# Reshaping a minibinder for a DUF4248 domain-containing protein

The target was a DUF4248 domain-containing protein.

Target sequence: MQENEVKKSAITINDYYAKLSKKEKSQILGYLITHYGFRYNTIQQKLTGKSDFNPRDLLVVKTVIKEDLWRSN

Starting minibinder: QADRYERIVAIGMVKDILEEAYESGEKANTFYQKNIKKYHKDAEDVGVSPKLFDKYFAIMSPKYEAIIKLLQ

In silico complex, binder last:
């Protein structure tokens, strides 16, 4: 994946997260912590654009969002 | 009552604070109280009530302090 497309994917994730309600934010954060073992600070910083995604975390979060996994659980 | 994910996030946030307090060398409650307005704001921003946050801090801090004593 080219650097531009990684950054574009991360920006899309950051925008998606920013538009969630506060309750929805707790739900996706809780899902990611529970199912993928993220530390709170780690995943919070990536979702808000304060830290970069590595390829593994990018794939995980993109899939969780695309498949709406955090809403159905 | 708080839902499952609100509780999970609260616990994760408190754990990070307790680790910071340990790294700073300050007692957990002193460290928490110095920054409590910030912590409550951060919790509210992600849907965690300050009351729930204080509850988990009170539950977790003595257990964390006890574990730290065993390590040092």
């Amino acid at each position: 994946m080219q650097e531009n497309e990684v950054k574009k994917s991360a920006i899309t994730i950051n925008d998606y997260y920013a538009k969630l309600s506060k309750k929805e934010k707790s739900q996706i954060l809780g899902y990611l912590i529970t199912h993928y073992g993220f530390r709170y600070n780690t995943i919070q910083q990536k979702l808000t654009g304060k830290s970069d995604f590595n390829p593994r975390d990018l794939l995980v979060v993109k899939t969780v969002i695309k498949e709406d996994l955090w809403r159905s659980n | 009552q708080a839902d499952r994910y609100e509780r999970i996030v609260a616990i994760g946030m408190v754990k990070d604070i307790l680790e910071e307090a340990y790294e700073s060398g300050e007692k957990a409650n002193t460290f928490y109280q110095k920054n409590i307005k910030k912590y409550h704001k951060d919790a509210e921003d992600v849907g965690v009530s300050p009351k729930l946050f204080d509850k988990y801090f009170a539950i977790m801090s003595p257990k964390y302090e006890a574990i730290i004593k065993l390590l040092q």

All structures and outcomes here come from computed predictions of the interface, not from measurements.

## The first helix and its neighbours

The first mutant combined M13R and D45L. Binder M13, on helix 1, lay against target Y40, while D45, on helix 2, grazed target K22 and K25. The modelled interface deteriorated sharply, and the binder could no longer be placed reliably. Burying a charge against Y40 may have been costly, though neither swap was tested alone.

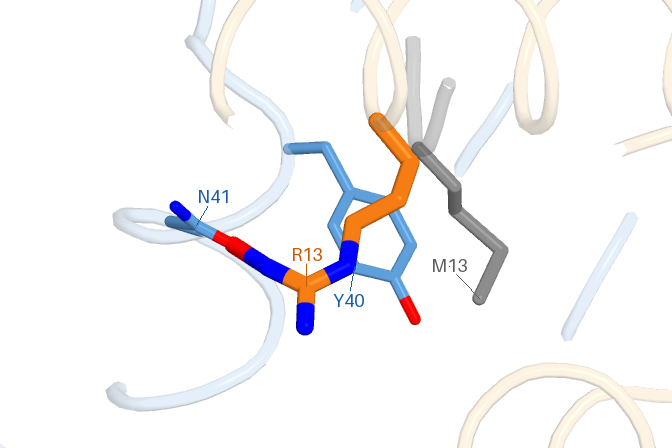
M13R beside target Y40 and N41, with the old side chain gray, the new one orange and target residues blue. Only one of the repeated predictions is pictured each time, with dashes for its possible hydrogen bonds; the discussion ignores those that don't recur across predictions.

D16P replaced a binder aspartate that formed a salt bridge with target R39 and a hydrogen bond to the backbone of target N41. This was a far poorer predicted binder, with no dependable placement. Proline can supply neither side-chain interaction and probably distorted the helix too.

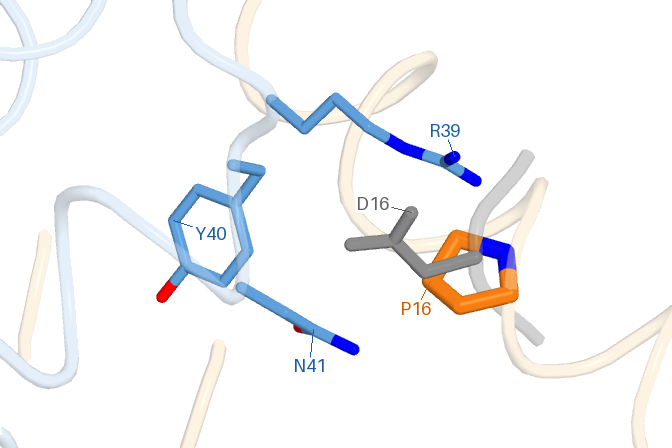
D16P beside target R39, Y40 and N41.

D16E lengthened that same aspartate, while V46A trimmed a helix 2 valine that touched target L29 and shared a backbone hydrogen bond with target S26. The modelled interaction got much weaker, leaving the pose uncertain. Keeping the charge did not protect this pair; altered reach, lost packing or both could have been responsible.

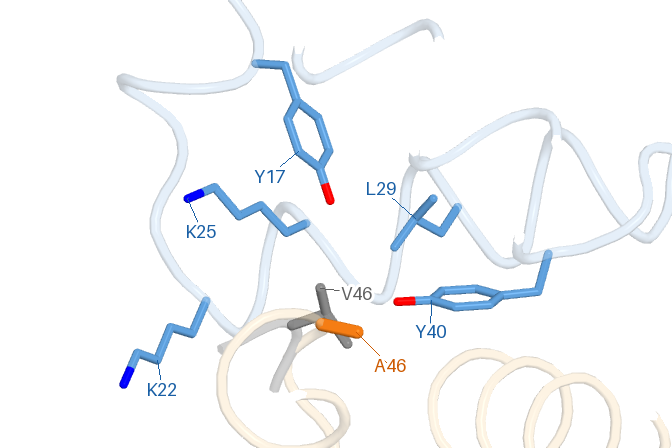
V46A among target Y17, K22, K25, L29 and Y40.

D45W put a large ring where the binder's aspartate had skimmed target K22 and K25. The modelled interface deteriorated. Tryptophan made only the same glancing contacts, so it apparently gave up a favorable charge near the lysines without gaining packing.

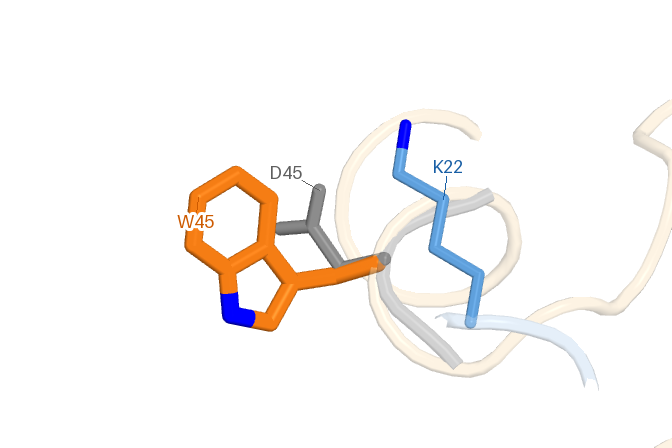
D45W beside target K22.

Next came Y5T with G47E. Binder Y5 rested on target Q27, G30 and Y31, and G47, in a loop, brushed target K22 and S26. The result was a poorer predicted binder. T5 met target S26 and Q27, E47 lay against target K22 and K23, binder E20 gained a hydrogen bond to target N41, and the bond from binder V46 to S26 rearranged. These contacts did not reveal which swap hurt.

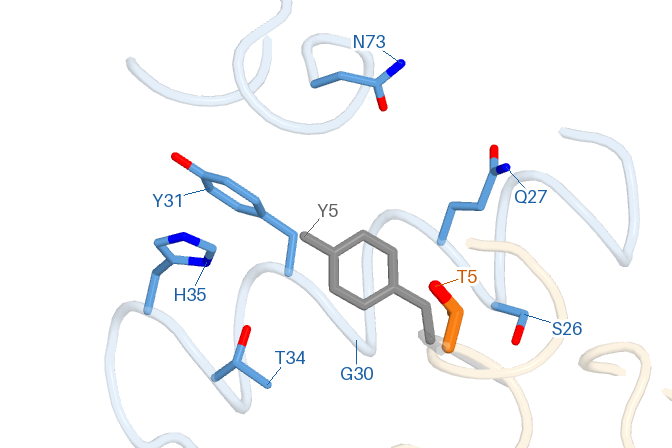
Y5T near target S26, Q27, G30 and Y31.

## The second helix and the target surface around L29

D42E and V46D changed two helix 2 positions: D42 had no lasting target contact, and V46 sat against target L29 and S26. The modelled interface improved, and this mutant replaced the starting sequence as the working design. E42 only brushed target Y40. D46 kept valine's contacts and added hydrogen bonds to target Y17, Y40 and Q44, whose hydroxyl and amide groups plausibly suited a carboxylate, although this pair alone could not assign credit.

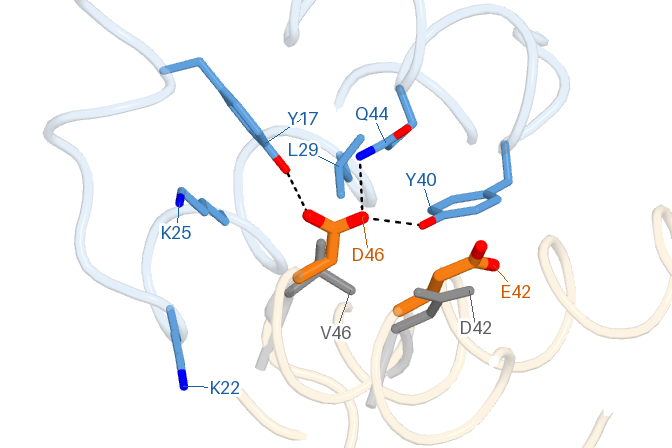
V46D and D42E with target Y17, L29, Y40 and Q44.

G12L and G47W enlarged two binder glycines, the first just reaching target Y40 and the second target K22 and S26. Predicted binding fell steeply, and no trustworthy pose emerged. Either bulky side chain may have crowded the target, or the loop may have needed glycine's flexibility.

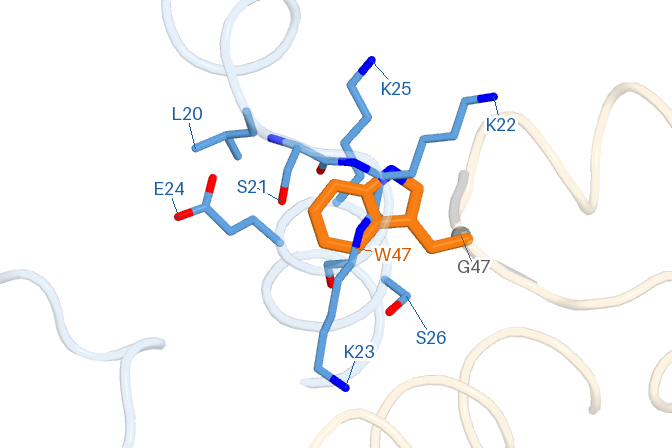
G47W laid onto the earlier design's pose, beside target residues L20 through S26.

Y5F removed the hydroxyl from the binder ring lying on target Q27, G30 and Y31, and D45Y replaced the aspartate near target K22 and K25. The modelled interaction got stronger, and both swaps were carried forward. F5 kept the ring's contacts and added target N73, while Y45 settled against K25. Binder I8 also reached target T34, and binder D46 nestled against target Y40, suggesting a snugger fit overall.

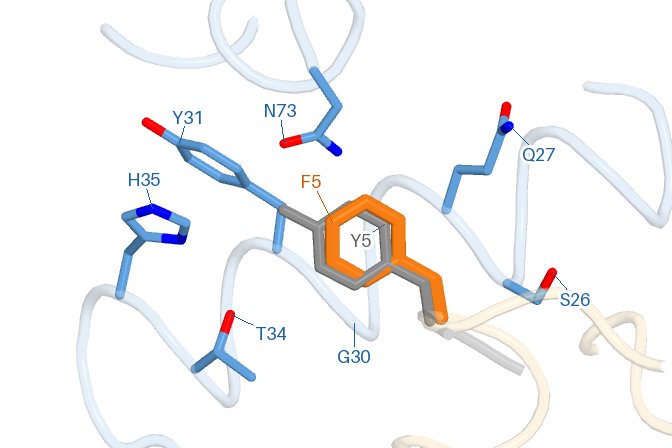
Y5F near target Q27, G30, Y31 and N73.

The next mutant paired E6T, at a binder position grazing target S26, with D46V, at the aspartate bonded to target Y17, Y40 and Q44. It was a much poorer predicted binder. T6 hydrogen-bonded to S26, but V46 retained only target L29, losing even the backbone bond to S26, and binder I8 left target T34. The new bond apparently could not offset those losses.

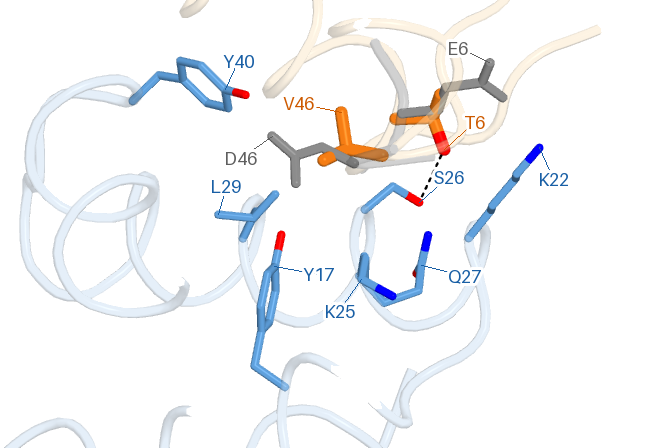
D46V and E6T with target Y17, S26, L29 and Y40.

## Polar contacts around target R39 and Y40

E6D shortened the binder glutamate near target S26, and D16N neutralized the aspartate that engaged target R39 and N41. The modelled interaction weakened. D6 remained marginal, while N16 still touched N41 but lost the salt bridge and hydrogen bond. Binder K15 now sat close to R39, so a less favorable charge balance was a likely contributor.

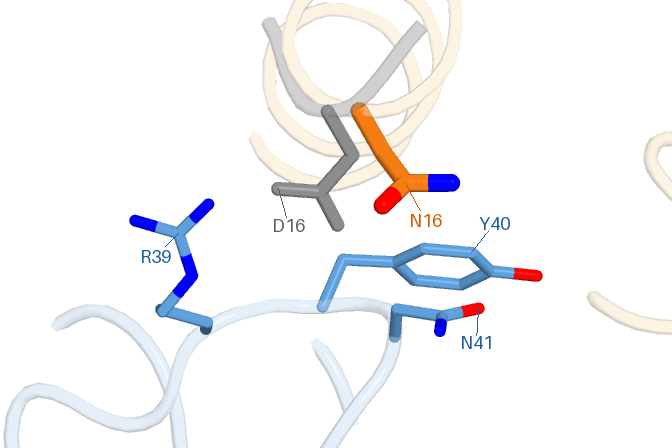
D16N beside target R39, Y40 and N41.

D46Y exchanged the binder carboxylate held by target Y17, Y40 and Q44 for an aromatic ring. The modelled interface deteriorated badly, with no reliable arrangement of the two chains. Tyrosine was probably too large for a site that accommodated valine or aspartate.

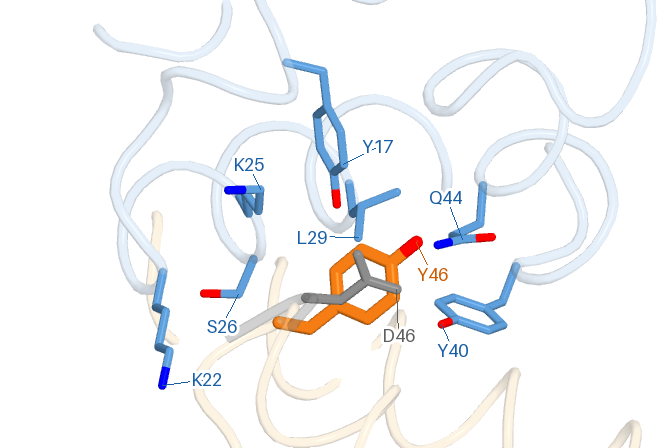
D46Y laid onto the earlier design's pose, among target Y17, L29, Y40 and Q44.

## The target helix from K22 to T34 and the adjoining sites

F5D replaced the binder ring covering target Q27, G30, Y31 and N73, and K15F changed a binder lysine with no persistent target contact. The modelled interaction became far weaker. D5 touched only Q27, and F15 found no steady partner. A charge may have been unwelcome on this uncharged patch, but an effect of the new phenylalanine could not be excluded.

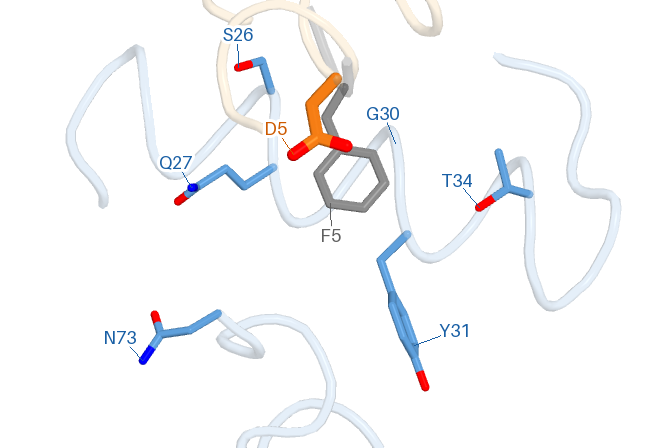
F5D near target Q27, G30, Y31 and N73.

Y45E and D46V together altered the binder tyrosine on target K25 and the aspartate bonded to target Y17, Y40 and Q44. This made a poorer predicted binder. E45 scarcely reached target K22 and K25, V46 kept only target S26 and L29, and binder I8 lost target T34. Binder D3 gained a salt bridge to target K23 and a hydrogen bond to target Q27, evidently too little compensation.

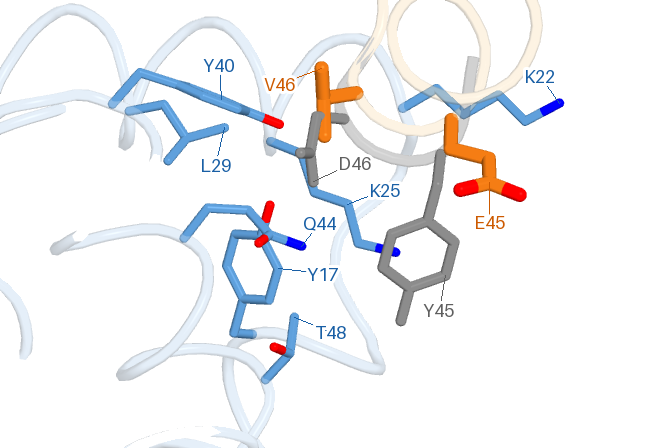
D46V and Y45E with target Y17, K22, K25, L29, Y40 and Q44.

D46V was then made alone, removing the same hydrogen-bonding carboxylate from the binder. The modelled interface deteriorated. Valine preserved the contact with target L29 and the backbone bond to target S26, so the loss most likely reflected the missing bonds to target Y17, Y40 and Q44. The drop was milder than with E6T alongside, suggesting that threonine had added to the earlier damage.

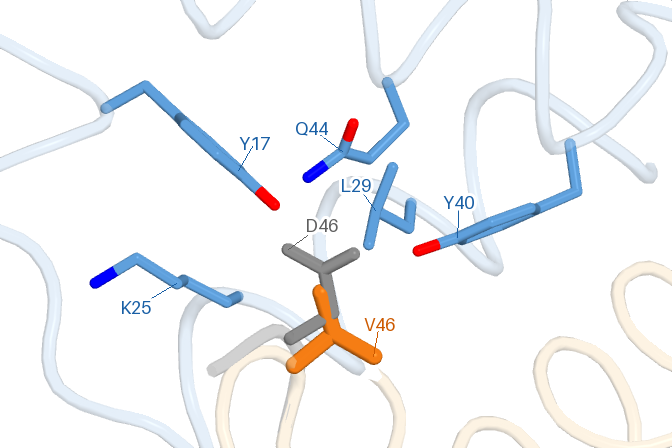
D46V among target Y17, K25, L29, Y40 and Q44.

F5S put a small, neutral side chain in place of the binder ring on target Q27, G30, Y31 and N73. It was a better predicted binder and became the working design. S5 touched only Q27, so the contacts did not explain the gain. The ring was evidently dispensable, and its loss alone was unlikely to account for the mutants carrying threonine or aspartate here.

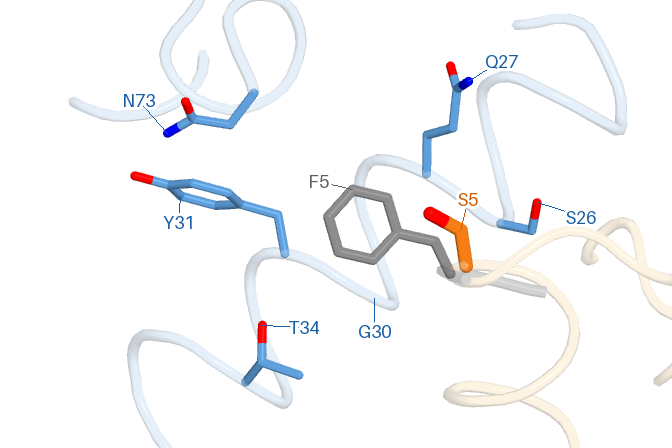
F5S near target Q27, G30, Y31 and N73.

Y45D restored the original aspartate where the binder's tyrosine leaned on target K25. The modelled interaction got weaker. D45 made only fleeting contact with target K22 and K25, suggesting that a ring lying along lysine's aliphatic chain was worth more than a loosely placed opposite charge. Fit seemed to matter, since tryptophan had not achieved that packing.

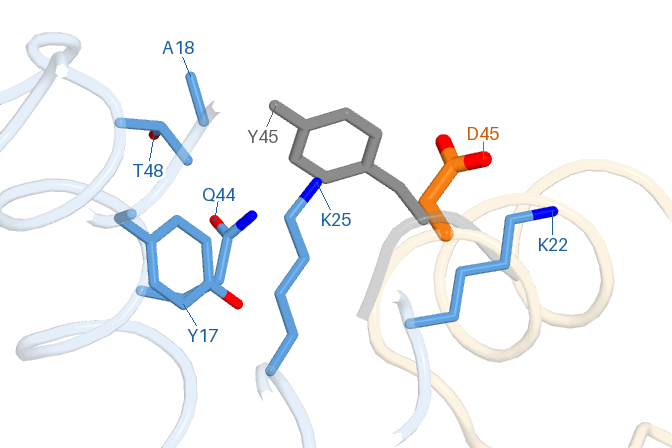
Y45D near target Y17, K22, K25 and Q44.

E6L replaced the binder glutamate skimming target S26, and E19R reversed the charge of the one salt-bridged to target R39. The modelled interface deteriorated severely. L6 stayed peripheral, R19 lay against the similarly charged R39, and binder I8 lost target T34. Repulsion between the arginines was the likeliest cause, though the swaps were not separated.

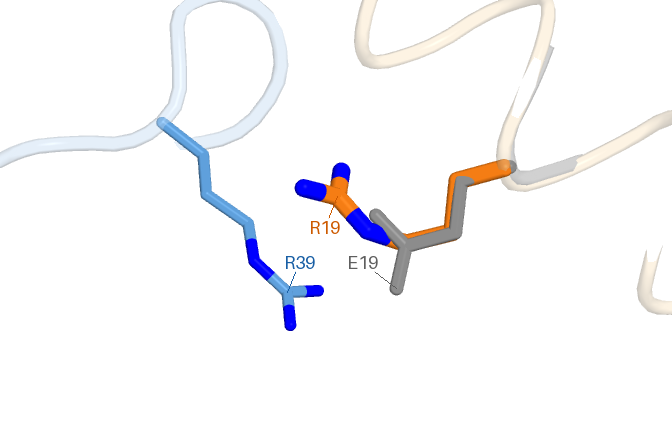
E19R beside target R39.

## The whole interface

The best design overall carried Y5S, D42E, D45Y and V46D, and was a far better predicted binder than the starting sequence, with a confidently modelled interface.

Final sequence: QADRSERIVAIGMVKDILEEAYESGEKANTFYQKNIKKYHKEAEYDGVSPKLFDKYFAIMSPKYEAIIKLLQ

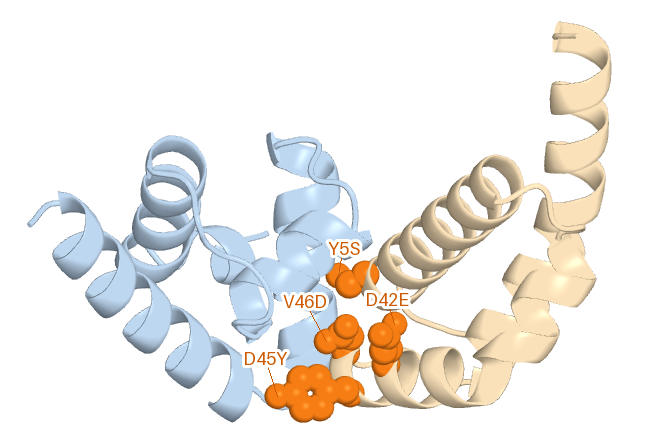
The final complex, with the target pale blue, the binder pale orange and side chains that differ from the start as orange spheres.

The predictions favored a hydrophobic strip on binder helix 1: I8 against target G30, I33 and T34, V9 against target S26, L29 and Y40, and M13 against Y40. I8 and V9 were never varied, so their role rested on contacts alone. Further along, the models favored acidic binder residues D16 and E19 facing target R39, with D16 also bonding to the backbone of target N41.

On helix 2, the best-supported preferences were aspartate at binder position 46, hydrogen-bonded to target Y17, Y40 and Q44, and tyrosine at 45, resting on target K25. Serine was preferred to phenylalanine at binder position 5, while the contribution of binder E42 remained unresolved.

The predictions argued directly against binder proline at 16, tryptophan or aspartate at 45, and valine or tyrosine at 46. Less certainly, because the swaps came in pairs, they disfavored positive charge at 13 or 19, negative charge at 5, bulk at 12 or 47, replacing E6, and even conservative changes to D16.